# A helical minibinder against a Roadblock/LAMTOR2 domain

The target is a Roadblock/LAMTOR2 domain-containing protein from Chloroherpeton thalassium: MLKNFSEAIALLDAHPSVTGVLLLDTEGLILGSSLSNQERSELLAPTYLSLMIDIYKHMNALDEIANQVCLVQSKQLVLIQPIYDIILVVYTEKKELDELQSKIKAAVSILKAIAQPEF

The starting binder has 65 residues: MIRFKVKNSSQYLKFKRIALKEYRKLAKKSPKSAEKLLKELKKILREIIRAVYEGKSVEYDIPEN

The two are predicted to dock like this:
Amino acid sequence: MLKNFSEAIALLDAHPSVTGVLLLDTEGLILGSSLSNQERSELLAPTYLSLMIDIYKHMNALDEIANQVCLVQSKQLVLIQPIYDIILVVYTEKKELDELQSKIKAAVSILKAIAQPEF
Amino acid sequence: MIRFKVKNSSQYLKFKRIALKEYRKLAKKSPKSAEKLLKELKKILREIIRAVYEGKSVEYDIPEN
């Protein structure tokens, strides 16, 4: 059975701490979203892409890989994680993340199955 | 010509990767047209994303070189 982006989004959006999920590709196109404000999501998408490219460039110069970036904002956390040519953005409450990170690993597994290149 | 049918998220990514590869070849040959070509490709990609999200399948022909 083939996995879809909506399955990964729904898995995370069902979590009580999650306030939104956004999936981007490496061109900044929105692959899927649980956010109600599509115009704002389209404005933010290039910013998240640019941020992730810059972080990976600098970490790669140090021979390191950033697995996840956390933006701490006044009212929320934004977790950003690349998966092949997908960028997962999770908006969540400022709470302990241990259980949420387990759900993120499950969503990442779905997204890896969708995006994994063929040999 | 290759006819590509896109019915789901995985097929969308496969199509996108092939289409971008062809775009890069064309952009190399015609750098002045590169920005316009990319904008046109992104417009097509957005339409495919929307169609797949609505449970539709779409077909596109990709020229081979």
């Amino acid at each position: 059975m083939l996995k879809n982006f909506s399955e990964a989004i729904a898995l995370l959006d069902a979590h009580p701490s999650v306030t939104g999920v956004l999936l981007l590709d490496t061109e900044g196109l929105i692959l899927g979203s649980s956010l109600s404000n599509q115009e704002r999501s389209e404005l933010l998408a290039p910013t998240y892409l640019s941020l992730m490219i810059d972080i990976y460039k600098h970490m790669n110069a140090l021979d390191e890989i950033a697995n996840q970036v956390c933006l701490v904002q006044s009212k929320q956390l934004v977790l950003i994680q690349p998966i092949y040519d997908i960028i997962l953005v999770v908006y969540t409450e400022k709470k302990e993340l241990d259980e949420l990170q387990s759900k993120i690993k499950a969503a990442v597994s779905i997204l890896k199955a969708i995006a994994q290149p063929e040999f | 010509m290759i006819r590509f049918k896109v019915k789901n998220s995985s097929q969308y990514l496969k199509f996108k990767r092939i289409a971008l590869k062809e775009y890069r070849k064309l952009a190399k040959k015609s750098p002045k047209s590169a920005e316009k070509l990319l904008k046109e490709l992104k417009k097509i990609l957005r339409e495919i994303i929307r169609a797949v999200y609505e449970g539709k399948s779409v077909e596109y022909d990709i020229p081979e070189n």

The binder's first helix meets a hydrophobic patch formed by the target's Phe5, Ile86, Ile114 and Ala115, with the acidic Asp25, Asp85 and Glu118 nearby. Its second helix lies against the target's Glu27, Leu29 and Leu31. All structures and outcomes here are computed, not measured: each effect comes from comparing predicted interfaces. Swaps are always in the binder.

## The first helix and its neighbors

In S9E+R24Y+Y53F, the original Ser9 hydrogen-bonds to target Asn4 and Phe5 and packs against Ile114. Arg24 has no steady partner, and Tyr53 grazes target Leu31, Gly32 and Ser33. Against the starting design, the mutant lowers predicted affinity. No reliable pose emerges; glutamate may be too long for the serine's niche.

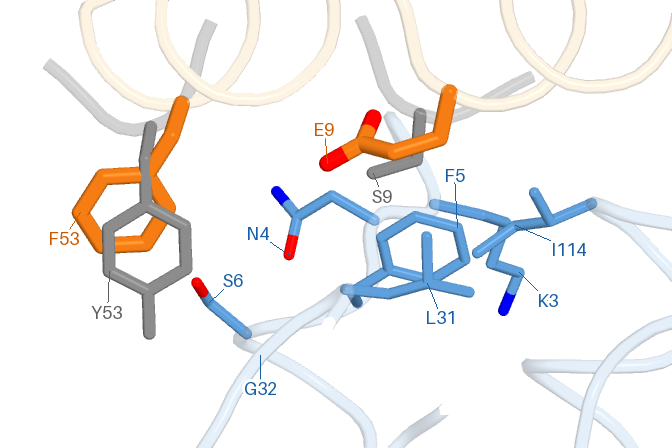
S9E and Y53F near target Asn4, Phe5, Leu31 and Ile114, with old side chains gray, new ones orange and target residues blue. Throughout, dashed lines are the polar contacts of just the one model drawn; a bond that most other predictions lack is treated as absent in the text.

S10K+L45R replaces Ser10, which hydrogen-bonds to the backbone of target Ile114, and Leu45, which rests on target Leu29. The predicted binding verdict is much worsened. The placement is uncertain, but putting a charge against leucine is a plausible cost.

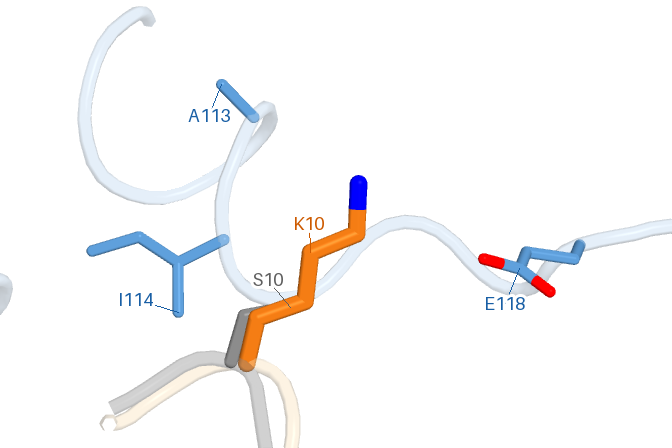
S10K beside target Ala113, Ile114 and Glu118.

S10T+R17Q changes the same serine along with Arg17, which forms a salt bridge with target Asp85 and a hydrogen bond to the Ala115 backbone. The computed call is far worse, with no dependable pose. Neutral glutamine cannot form that salt bridge, though threonine may share the blame.

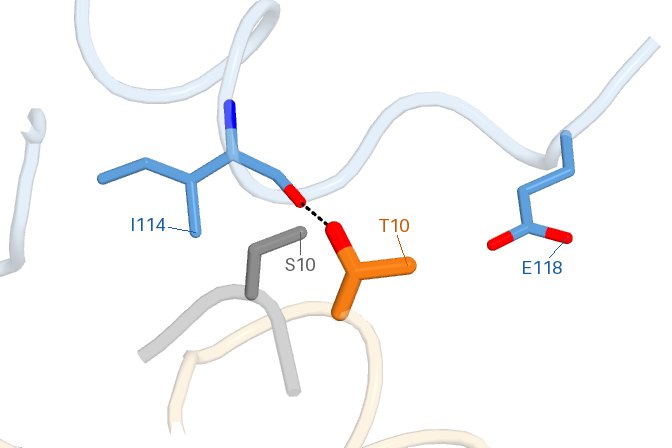
S10T beside target Ile114 and Glu118.

S9N+R17L alters the binder's links to target Asn4 and Phe5 and to Asp85 and Ala115. Here the predicted verdict is strongly unfavorable, and the docking is unresolved. Leucine offers neither charge nor side-chain hydrogen bonds, which probably suits Asp85 poorly.

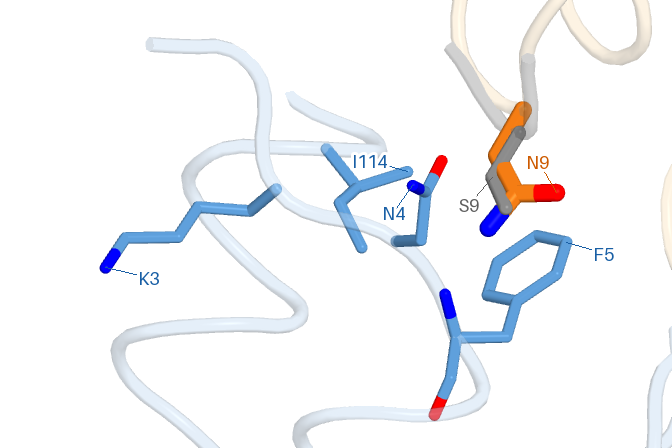
S9N, laid onto the earlier design's pose, with target Lys3, Asn4, Phe5 and Ile114.

## The faces of both helices

L13F+K42F+I49F replaces Leu13, seated in the target's hydrophobic patch; Lys42, hydrogen-bonded to the target's Glu27 backbone; and Ile49, packed on target Leu29 and Leu31. If these swaps are introduced, binding is expected to weaken sharply. No clear complex results, perhaps because the rings crowd surfaces that fit aliphatic side chains.

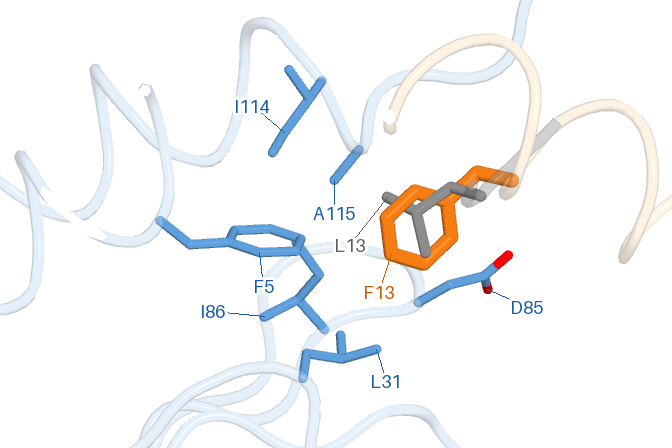
L13F among target Phe5, Leu31, Ile86, Ile114 and Ala115.

S9N+K42M+R46D changes the residues contacting target Asn4 and Phe5, Glu27, and Leu29, respectively. Predicted binding drops steeply, leaving no trustworthy pose. Removing two positive charges and adding a negative one near an acidic loop could be responsible, as could Asn9.

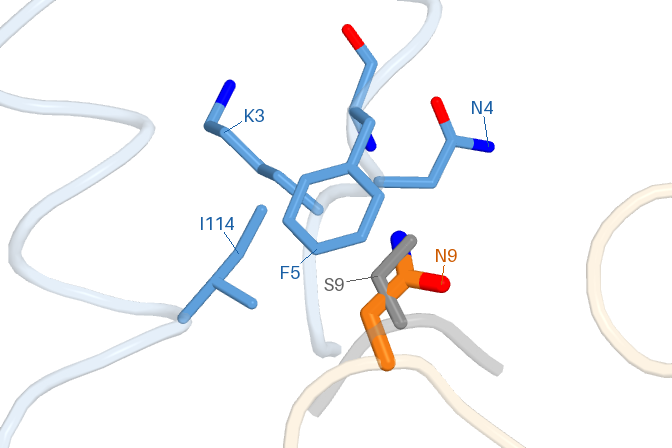
S9N beside target Lys3, Asn4, Phe5 and Ile114.

S10K+L20V replaces the serine bonded to target Ile114 and a leucine lying on target Glu27. Relative to the best design so far, still the original, it raises predicted affinity and is carried forward. Lys10 packs on Ile114 and forms a salt bridge with target Glu118. Val20 keeps the Glu27 contact, and binder Arg24 now pairs with that glutamate. Better charge matching is the likely benefit. Since Lys10 is tolerated here, L45R becomes the main suspect in S10K+L45R.

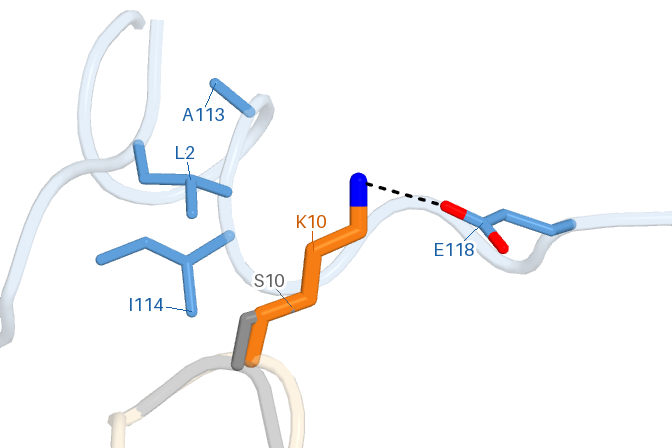
S10K with target Ala113, Ile114 and Glu118.

S9A+L45A trims the serine bonded to target Asn4 and Phe5 and the leucine covering target Leu29. The modelled verdict is greatly worsened, without a convincing pose. Losing a hydroxyl, hydrophobic cover or both could explain it.

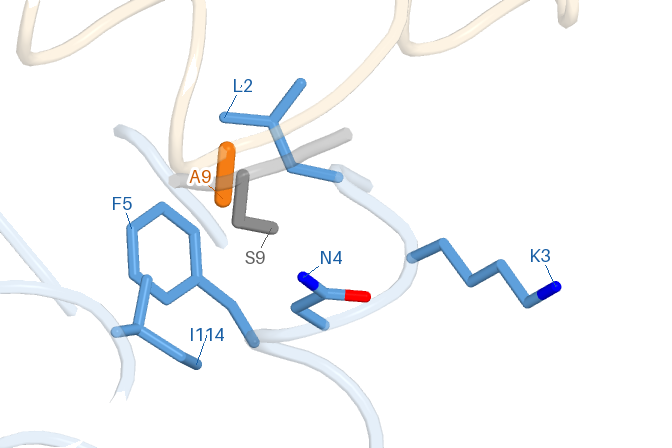
S9A near target Leu2, Lys3, Asn4, Phe5 and Ile114.

L13G+K16R+V20I alters Leu13 in the hydrophobic patch, Val20 on target Glu27, and Lys16, which contacts target Asp25, Thr26 and Asp85. The predicted call is much worse, and the binder finds no definite position. Glycine is the likeliest cause, since it would empty the patch and loosen the helix.

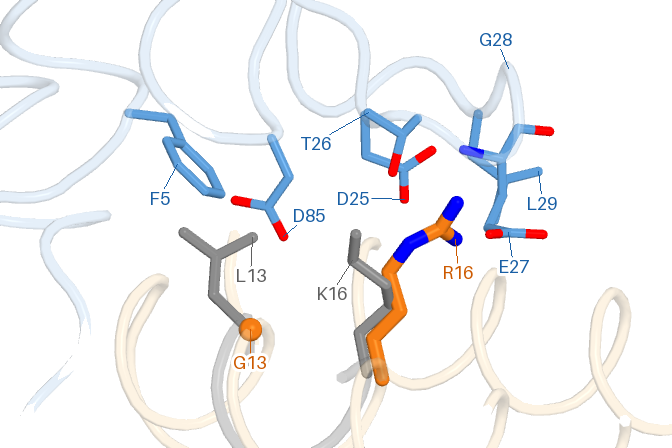
K16R and L13G, laid onto the earlier design's pose, with target Phe5, Asp25, Thr26 and Asp85.

R17K+L45F replaces the arginine linking target Asp85 and Ala115 and the leucine on target Leu29. Looking at this mutant, the computed verdict is heavily unfavorable, with the pose in doubt. Charge and hydrophobicity are both preserved, so shape may matter: lysine lacks arginine's forked tip, and phenylalanine is bulkier than leucine.

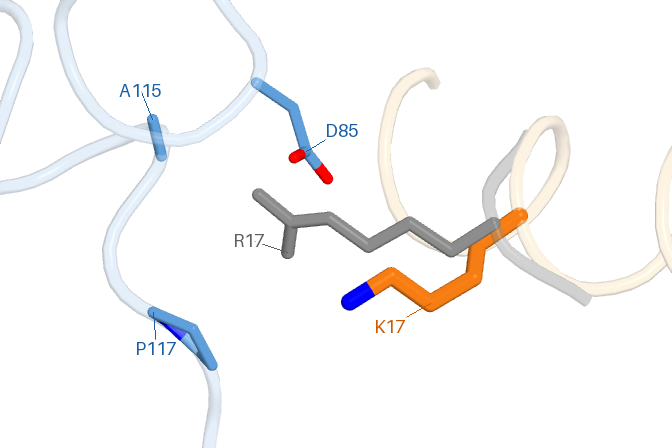
R17K near target Asp85, Ala115 and Pro117.

N8D+V20T+L45R changes Asn8, which brushes target Leu2 and Asn4, plus the residues on target Glu27 and Leu29. With these swaps, binding is predicted to weaken greatly. No firm pose is available, but Arg45 again appears in a poor mutant, suggesting that Leu29 needs a nonpolar partner.

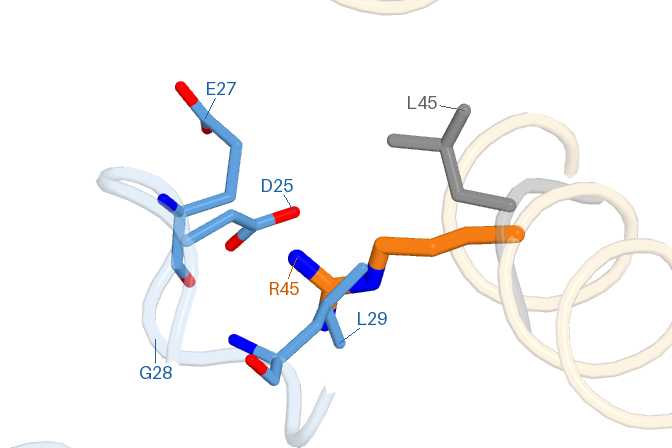
L45R, laid onto the earlier design's pose, near target Asp25, Glu27 and Leu29.

## The target's amino terminus and the Leu29 surface

S9D+I49L replaces the serine at target Asn4 and Phe5 and the isoleucine on target Leu29 and Leu31. Predicted binding rises, making this the best design so far. Asp9 hydrogen-bonds to the backbones of target Lys3, Asn4 and Phe5 and to the Asn4 side chain. Leu49 keeps the old contacts and adds target Leu2, while binder Lys7 and Val52 form backbone hydrogen bonds with target Met1.

A short carboxylate is well suited to capping the exposed amides at the start of a helix. Glutamate may overreach, asparagine lacks the charge, and alanine lacks serine's hydroxyl. Still, Leu49 may account for part of the gain.

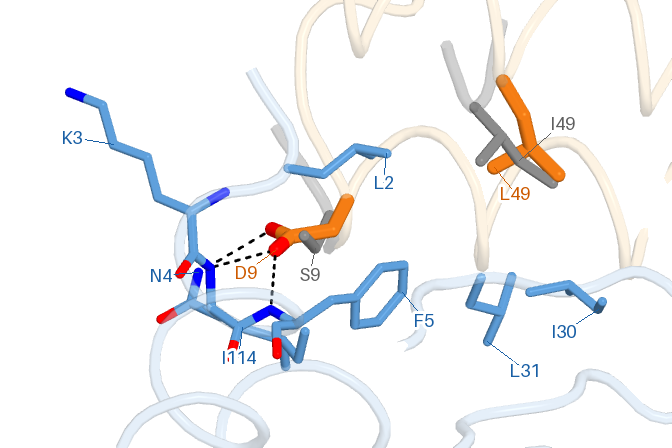
S9D and I49L with target Leu2, Lys3, Asn4, Phe5, Leu31 and Ile114.

R24K+K42R exchanges basic residues around target Glu27, which Arg24 now only skims and Lys42 holds by packing and a backbone hydrogen bond. The mutant keeps predicted affinity near baseline and is not adopted. Arg42 reproduces the lysine's contacts and Lys24 has no steady partner, so little changes at the interface.

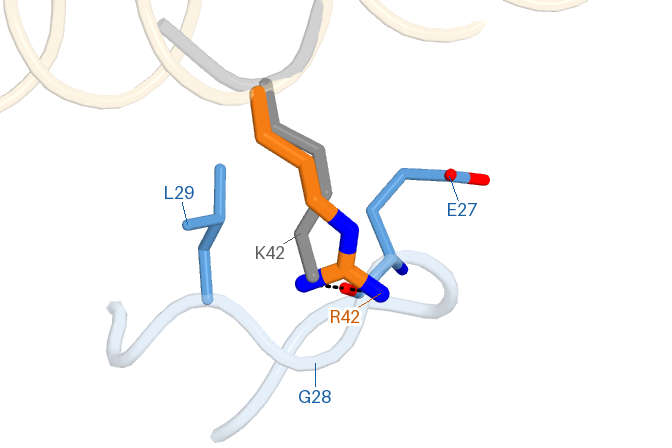
K42R beside target Glu27, Gly28 and Leu29.

K25R+L45R+Y53Q replaces Lys25, which has no steady contact, Leu45 on target Leu29, and Tyr53, now packed on target Leu2. The predicted verdict is markedly worsened. Arg45 only grazes Leu29 and Ile30, and neither Arg25 nor Gln53 engages the target. Binder Lys7 loses its bond to Met1, and Asp9 loses Leu2 and Lys3. Lost hydrophobic packing and a looser hold on the terminus probably outweigh a regained salt bridge between binder Lys10 and target Glu118.

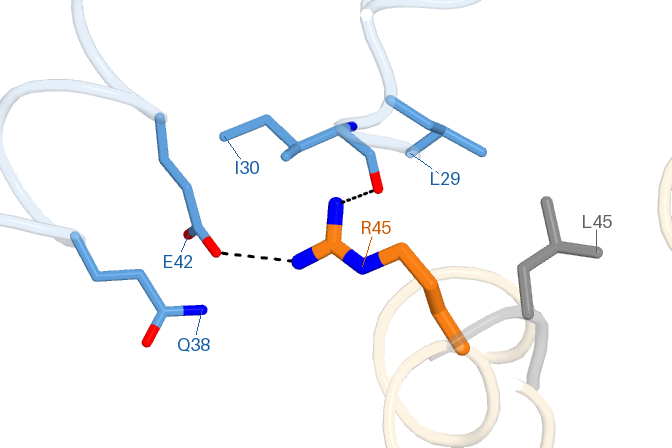
L45R near target Leu29 and Ile30, with the old binder laid onto the new pose.

## The periphery and the center of the site

F4M+K14R+L37I changes Phe4 and Leu37, neither in steady contact with the target, and Lys14, which pairs with target Glu118. The computed call is better, and all three swaps are kept. None of the new side chains holds a steady target contact, so the contacts do not explain the gain.

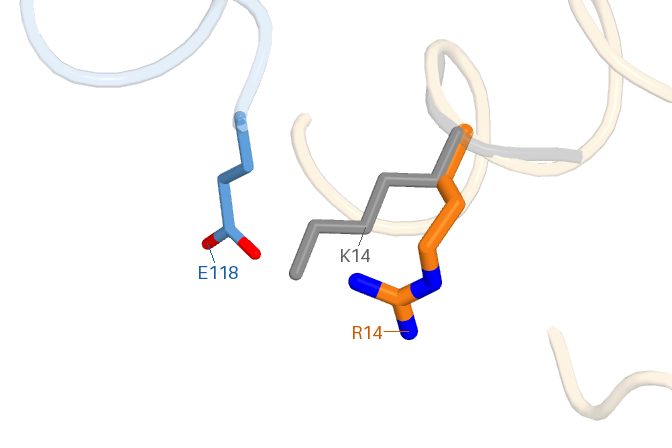
K14R with target Glu118.

D9F+L13V+L49F replaces the aspartate bonded to target Lys3 through Phe5, the leucine in the hydrophobic patch, and the leucine on target Leu29 and Leu31. The predicted verdict is deeply unfavorable, and no credible pose remains. Phe9 cannot cap a helix, Val13 may underfill the patch and Phe49 may crowd its neighbors, but their effects cannot be separated.

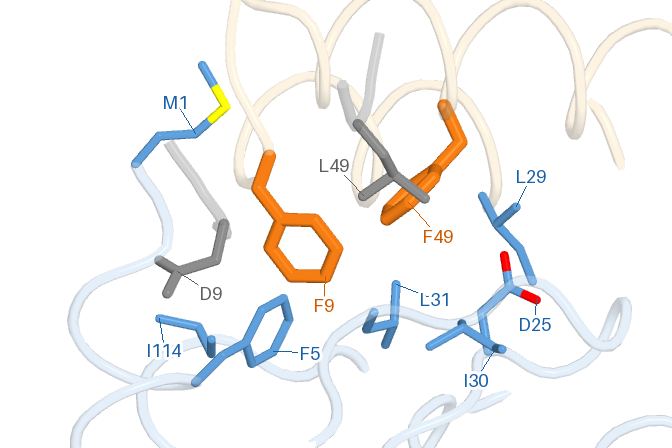
D9F and L49F near target Met1, Phe5, Leu29, Leu31 and Ile114.

## What the target asks of a binder

The best design overall carries F4M+S9D+S10K+K14R+L20V+L37I+I49L. Its interface is confidently modelled, and it is predicted to bind far better than the start: MIRMKVKNDKQYLRFKRIAVKEYRKLAKKSPKSAEKILKELKKILREILRAVYEGKSVEYDIPEN

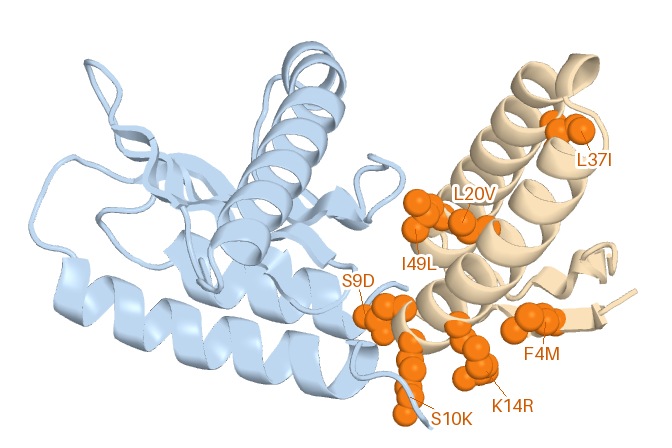
The final complex, with the target pale blue, the binder pale orange and side chains that differ from the start as orange spheres.

Every mutant combines swaps, so preferences at single positions are inferences. The predictions favor a short hydrogen-bond acceptor, particularly aspartate, at binder position 9, facing the backbone of target Lys3 through Phe5. They favor leucines at 13, against target Phe5, Ile86 and Ala115, and at 45 and 49, over Leu29 and Leu31. Binder Val52 extends the interface to target Met1 and Leu2.

Around this core, the favored design meets the target's acids with Tyr12 and Lys16 at Asp25, Lys16 and Arg17 at Asp85, and Val20, Arg24 and Lys42 at Glu27. Arginine also serves at 42, while Lys10 lies on target Ile114 and Arg46 on Leu29.

The predictions argue against replacing Arg17, resizing Leu13, putting charged, tiny or aromatic residues at 45, and placing a ring at 9 or 49.